# Substitutions in a nanobody against a TetR-type protein

The target is an HTH tetR-type domain-containing protein from Pseudomonadota.

Target sequence: MSKVEQNREKKKQVILVAAKNAFLSEGYTAASMDSIAAEAKITKQTLYRYFPSKFNLFQSTLAKLGEGFNERYLQHLSQKDTHDALIAFAKEFMQFHLSGEHIATQRLLIAEVNQSPEIIESFMEMSSDSTSRALHVFFAERFDLVNPETKIDLWLGMLLAPRAKALLGMPTLNSEQIEKHVIEATELLLAGICESTTL

Starting nanobody (VHH), numbered sequentially along the chain: QVQLVESGGALVQPGGSLRLSCAASGFTLGLYAMRWYRQAPGKEREWVAGIIGYRGRTSYEDSVKGRFTISRDDARNTVYLQMNSLKPEDTAVYYCAKVFYFKKNSPNGYWGQGTQVTVSS

Predicted structure:
Amino acid sequence: MSKVEQNREKKKQVILVAAKNAFLSEGYTAASMDSIAAEAKITKQTLYRYFPSKFNLFQSTLAKLGEGFNERYLQHLSQKDTHDALIAFAKEFMQFHLSGEHIATQRLLIAEVNQSPEIIESFMEMSSDSTSRALHVFFAERFDLVNPETKIDLWLGMLLAPRAKALLGMPTLNSEQIEKHVIEATELLLAGICESTTL
Amino acid sequence: QVQLVESGGALVQPGGSLRLSCAASGFTLGLYAMRWYRQAPGKEREWVAGIIGYRGRTSYEDSVKGRFTISRDDARNTVYLQMNSLKPEDTAVYYCAKVFYFKKNSPNGYWGQGTQVTVSS
């Protein structure tokens, strides 16, 4: 990456931090490009040069929040033992989806659902598509299953069960509680698969 | 390091019984898929029985169903194969495996060295 590209990337990251803070504290509808530019200590003209619209800036903020987590929990699926791979994926998956930033993002989306449905659609496209495909490939490779989609969805639903309480401001699970939850959910999945496939 | 050591293989008459043992070390059995396979001379290794999960869910190849029983003892970290009503066609080297994939006859996993079972008059 050239020096000019490195400096441009650094400035993008400063803008994304200011935008994240504004969106998470004020909401998407109320956040203004003027106030984001002021927080990032740039002009509005400069901000628009990097991000042509508030919607584009919001999409980039969501992408930044999810950066690295897809790689981290999907990387676990390359482990040799299927049980170990599922457990490692599920722990990382739960840690991300129970994180303070993820919970704050989810609350923002819920609050905006009637006013700005386009940000809901954008979030859903960014957050689920590659994970769903990777899990489908993994299950097809590791199990004798024809259509694993419903089992994957049910397993992920079990993993995300604690998120509803976290969204309401209730205490979340610690690392030990997450591990126990992951083991229980994954054993239920595997027991169900084993009734319909060869062990 | 994962190790699996099979024992209990013997020469037995048709109709007889044997119990095979698979002592595991380097991991705890209760969470993993454990299987028995067998291989007769000149033939492909074939799946015989499997056990998985903390509840010990079992399954069997059709030809051994009702005659063979897989079980485990979590306190001894050992998997068993109780073989009853043995037939000459059960003659094979029997292998215990901690398999990586839940596909039938997947070769990937940790394997023991095997124990010989011979059924002949």

Nothing here is measured experimentally: the structures and the effects on binding are all computational predictions.

1. With the starting nanobody as the reference, what does changing its CDR1 residue Arg35 to Asn do? Predicted binding is far weaker. Arg35 lies against the target's Leu199 and hydrogen-bonds to its backbone, whereas the variant cannot be placed reliably on the target. Asparagine can also donate hydrogen bonds, but it is probably too short to make this one.

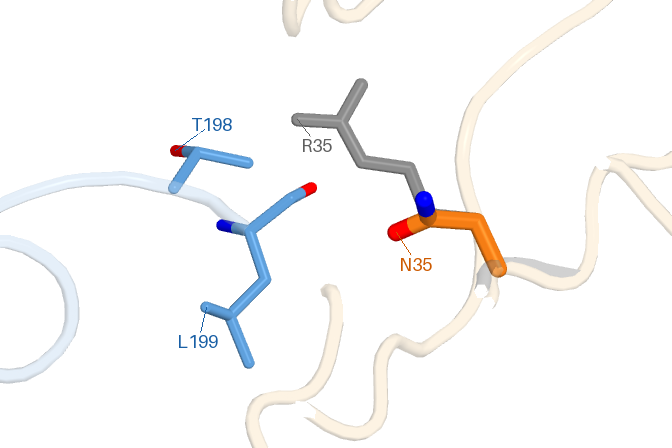
Arg35 to Asn, overlaid on the reference pose, with the old side chain gray, the new one orange and the target's Thr198 and Leu199 blue. The close-ups each come from a single predicted structure, whose polar contacts are dashed; a bond that most other predictions lack is treated as absent in the text.

2. How does the binder fare with Tyr101 to Leu in CDR3? It is predicted to bind more weakly. Tyr101 both touches and hydrogen-bonds to the target's Glu141 and Arg142, at the end of a helix. The variant's pose is uncertain, but leucine has neither ring nor hydroxyl, which likely makes it a poorer partner for these charged residues.

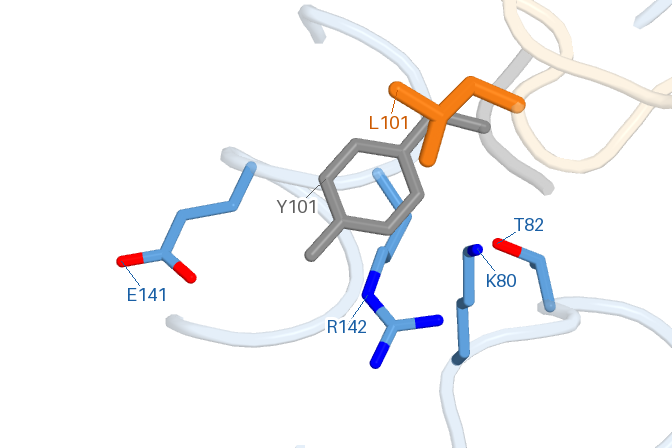
Tyr101 to Leu, with the target's Lys80, Thr82, Glu141 and Arg142.

3. What follows from Lys98 to Asn, also in the binder's CDR3? The substitution is predicted to be very harmful. Lys98 forms a salt bridge with Asp81 in a target loop, and no dependable pose emerges with asparagine. Losing both the positive charge and the reach is the likely cause.

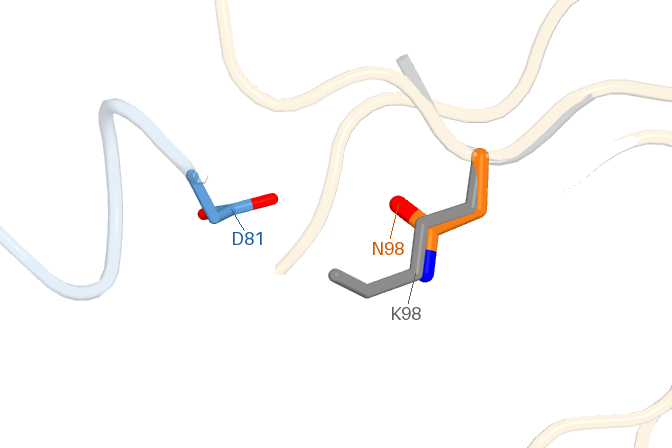
Lys98 to Asn, overlaid on the reference pose, with the target's Asp81.

4. What is the effect of Ser59 to Val in CDR2? The variant is a poorer predicted binder. The binder's Ser59 rests against the target's Leu199. Valine might seem a natural partner for leucine, but its branched side chain may crowd the spot, a guess that the variant's uncertain placement cannot confirm.

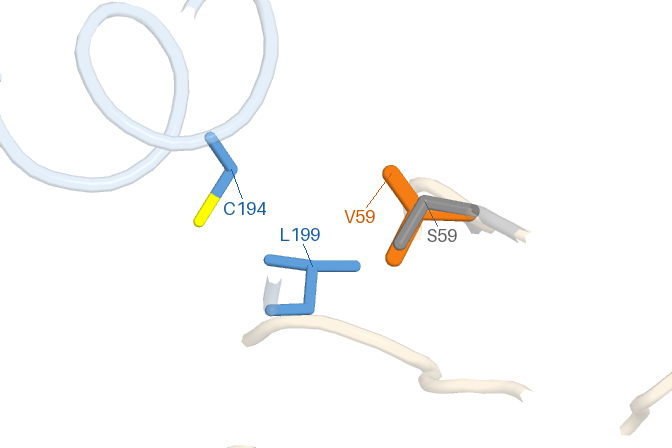
Ser59 to Val, overlaid on the reference pose, with the target's Cys194 and Leu199.

5. What happens when the binder takes Tyr32 to Thr in CDR1 together with Phe100 to Glu in CDR3? Predicted binding is weaker. Tyr32 sits against the target's Asp81, His83 and Asp84, hydrogen-bonding to Asp84. Phe100 lies on the target's Lys80 and Asp81, while its backbone hydrogen-bonds to Thr82. The variant has no trustworthy pose. It gives up both rings and adds an acid near aspartates, but this step cannot assign the loss to either substitution.

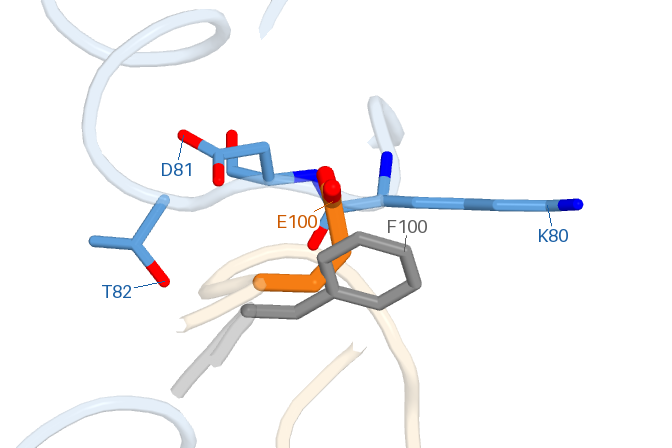
Phe100 to Glu, overlaid on the reference pose, with the target's Lys80, Asp81 and Thr82.

6. What does Phe100 to Asp do on its own? The nanobody is predicted to bind much more weakly. The ring that covers the target's Lys80 and Asp81 is gone, and the binding geometry becomes uncertain. Lost packing is a plausible cause, perhaps compounded by repulsion from Asp81.

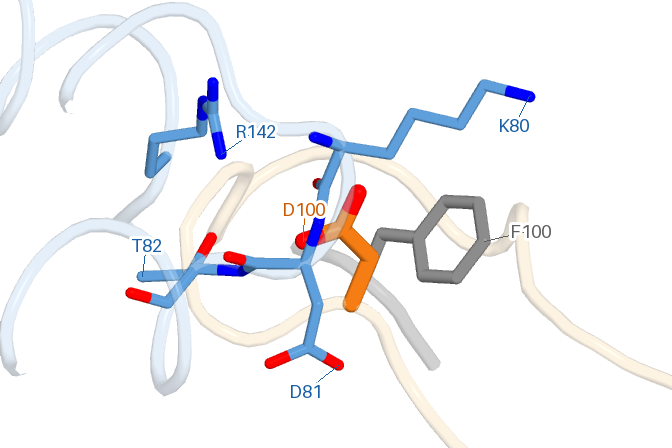
Phe100 to Asp, overlaid on the reference pose, with the target's Lys80, Asp81, Thr82 and Arg142.

7. How does Thr58 to Arg in the binder's CDR2 compare with the reference? It is predicted to be harmless, with no gain, and is not kept. Thr58 only grazes the target's Leu199, and arginine finds no lasting partner. Elsewhere, the binder's Tyr101 loses its hydrogen bond to the target's Arg142, which suggests that this particular bond is dispensable.

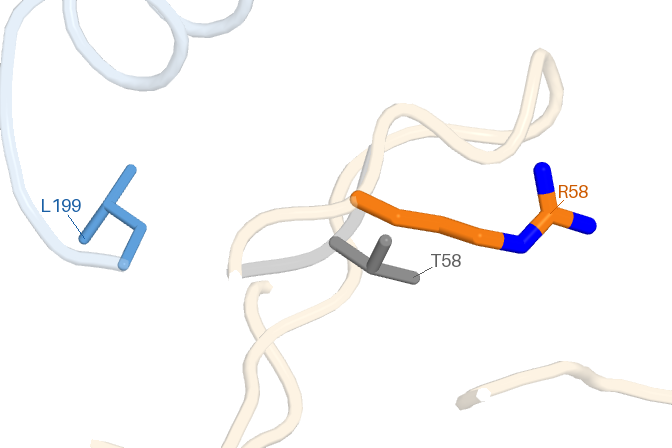
Thr58 to Arg, with the target's Leu199.

8. What comes of changing the binder's Phe100 to Arg? The result is a far poorer predicted binder. Arginine could in principle pair with the target's Asp81, which the phenyl ring contacts, yet no convincing pose appears. Since charges of either sign fare badly here, the position probably depends on the ring's packing against Lys80 and Asp81.

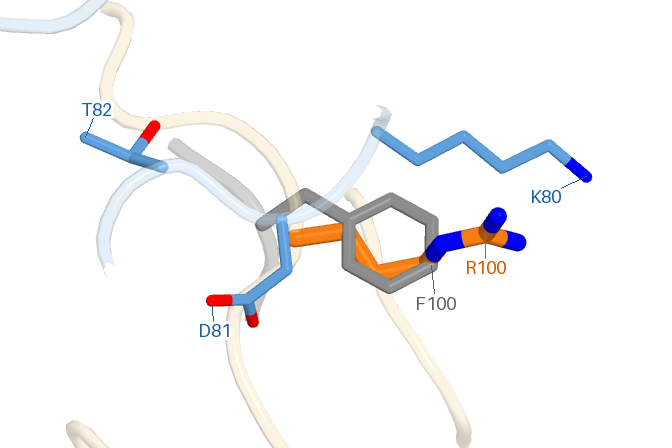
Phe100 to Arg, overlaid on the reference pose, with the target's Lys80, Asp81 and Thr82.

9. Still working from the starting nanobody, what do Ala33 to Leu in CDR1 and Gly56 to Ser in CDR2 do together? The pair is predicted to be helpful, and this variant becomes the reference. Neither original residue touches the target consistently, and nor does Ser56, but the longer Leu33 reaches the target's Leu199. The binder's Lys103 also gains a main-chain hydrogen bond with the backbone of the target's Arg142. The nonpolar contact between leucines is an appealing explanation, though neither substitution is tested alone.

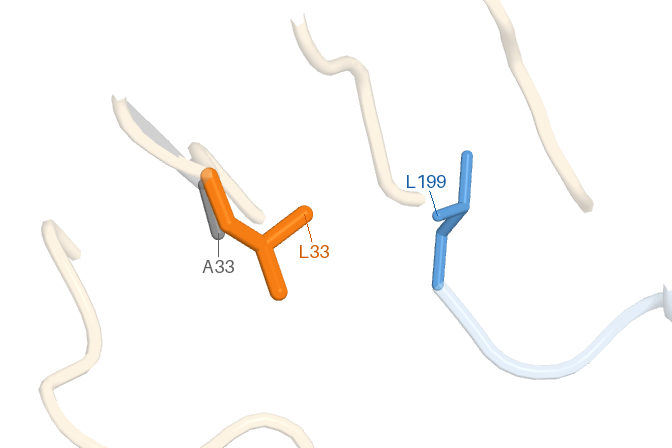
Ala33 to Leu, with the target's Leu199.

10. What is the outcome of Arg57 to Tyr in the binder's CDR2? The variant is predicted to bind more tightly and takes over as the reference. Both arginine and tyrosine lie against Ala191 on a target helix, so the contacts alone do not explain the gain. A flat ring may cover that small nonpolar side chain better than a flexible, charged chain does.

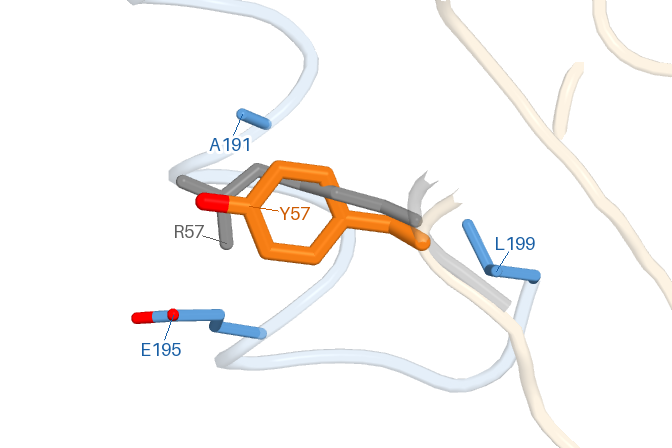
Arg57 to Tyr, with the target's Ala191, Glu195 and Leu199.

11. How does the binder respond to Phe102 to Gln in CDR3? Predicted binding is weaker, so the reference stands. Phe102 nestles among the target's Thr82, Phe143 and Leu190, with a backbone hydrogen bond to Arg142. Glutamine keeps that bond and the Phe143 contact but loses Thr82 and Leu190. The binder's Lys103 also shifts, trading hydrogen bonds with the target's Ala140 and Arg142 for a bond to Glu141 and packing against Arg142, and its Leu31 picks up the target's Thr186. A polar amide probably suits this largely nonpolar site poorly.

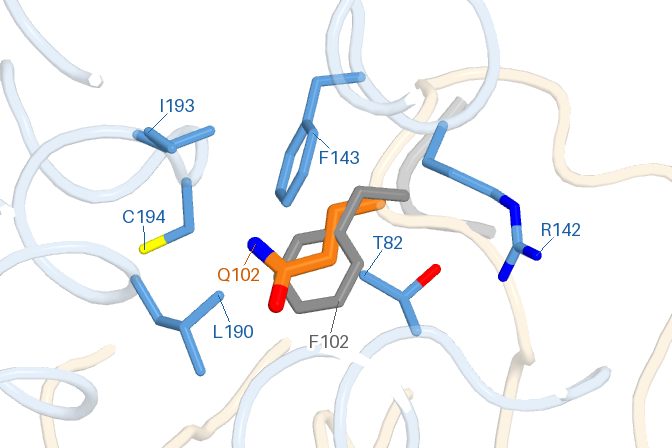
Phe102 to Gln, with the target's Thr82, Arg142, Phe143, Leu190, Ile193 and Cys194.

12. And what about Phe102 to Ile? Predicted binding is about the same, and phenylalanine stays. Isoleucine keeps and loses the same target contacts as glutamine, with the same shifts elsewhere, so the contacts cannot separate the two outcomes. The comparison suggests that hydrophobic character matters more at this binder position than the ring itself.

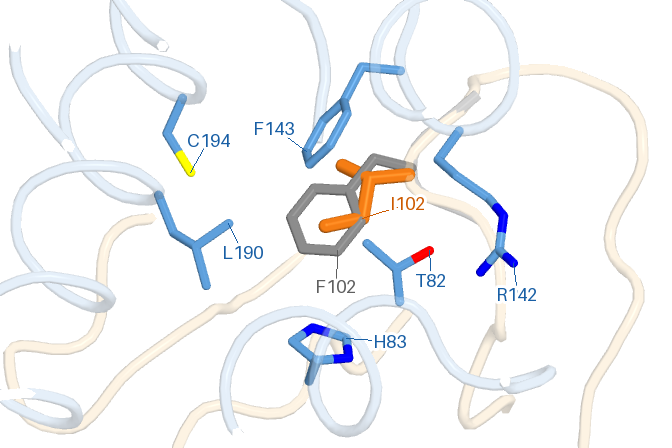
Phe102 to Ile, with the target's Thr82, His83, Arg142, Phe143, Leu190 and Cys194.

13. What does Tyr110 to Glu in the binder's CDR3 do? It is predicted to be harmless but no help, and is not carried forward. Neither side chain stays in contact with the target, which probably explains why exchanging a ring for an acid matters so little here.

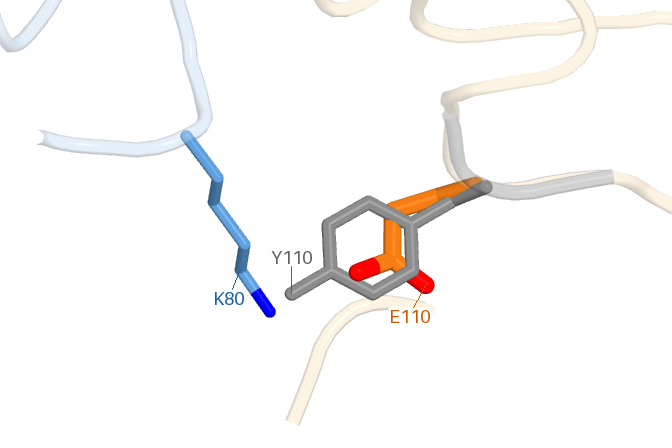
Tyr110 to Glu, with the target's Lys80.

14. What results from Val99 to Pro in the binder's CDR3? Predicted binding is stronger, and the variant becomes the reference. Valine brushes the target's Asp81, and proline only skims Asp81 and His83, too little to account for the gain. Proline restricts the backbone, so it may hold its neighbours Lys98 and Phe100 in a shape that suits the target.

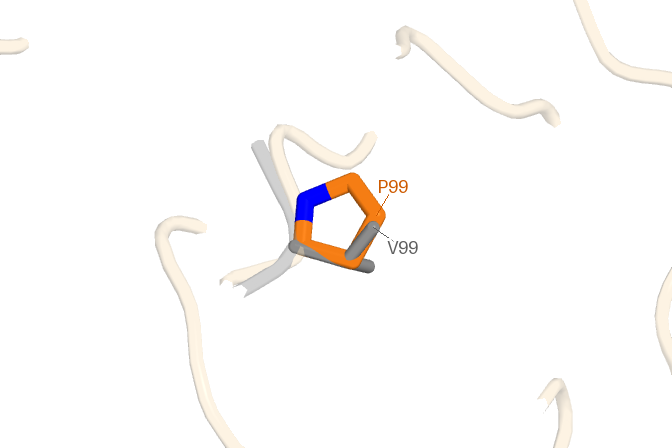
Val99 to Pro, with no target residue near enough to be drawn.

15. How does Arg55 to Ser in the binder's CDR2 turn out? Predicted binding is essentially unchanged, and the reference keeps arginine. Both residues hydrogen-bond to the target's Glu187 through their backbone. Serine adds a side-chain bond to Glu187, and the binder's Lys104 gains contact with the target's Leu199. These additions may simply offset the loss of a positive charge near the glutamate.

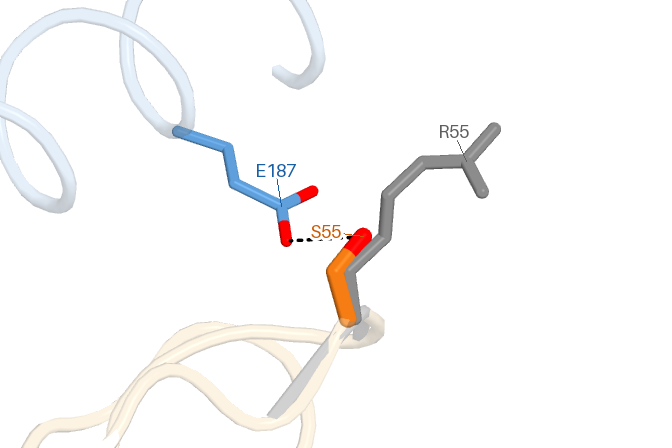
Arg55 to Ser, with the target's Glu187.

The best design of the series is the reference from step 14. It carries Ala33 to Leu, Gly56 to Ser, Arg57 to Tyr and Val99 to Pro, has a confidently modelled interface, and is predicted to bind far more tightly than the starting nanobody.

Its sequence: QVQLVESGGALVQPGGSLRLSCAASGFTLGLYLMRWYRQAPGKEREWVAGIIGYRSYTSYEDSVKGRFTISRDDARNTVYLQMNSLKPEDTAVYYCAKPFYFKKNSPNGYWGQGTQVTVSS

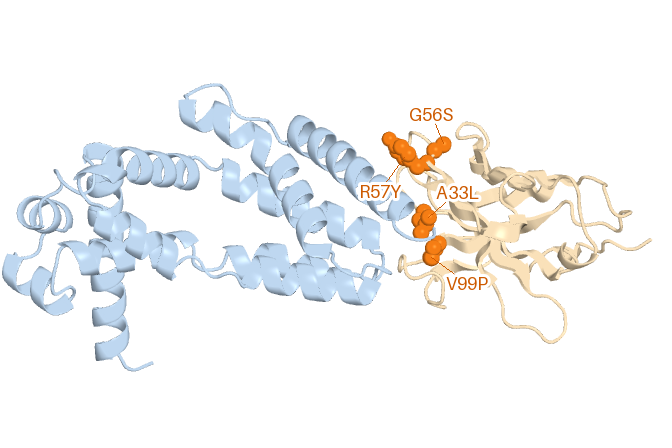
The whole final complex, with the target pale blue, the binder pale orange and the side chains that differ from the start as orange spheres.

Against this target, the predictions favor a binder anchored by CDR3. They call for a positive Lys98 facing the target's Asp81, proline at 99, an aromatic Phe100 over Lys80 and Asp81, and a hydrogen-bonding Tyr101 beside Glu141. Position 102 suits a hydrophobic side chain, phenylalanine or isoleucine, against the target's Phe143. Backbone hydrogen bonds tie this loop to the target's Thr82, Arg142 and Asp144.

Around that core, the favored binder places Tyr57 on the target helix bearing Glu187 and Ala191, keeps Tyr32 by the target's Asp84, and carries Leu33 and Ser56 together. In the final model, Leu33 hydrogen-bonds through its backbone to the target's His83, and Leu199 is no longer a steady contact. The preference for the binder's Arg35 and Ser59 therefore rests on the starting design alone.

The predictions argue against a charge of either sign at binder position 100, a polar side chain at 102, leucine at 101, valine at 59, and shortening Arg35 or Lys98 to asparagine. Positions 55, 58 and 110 tolerate the substitutions tried, without predicted benefit.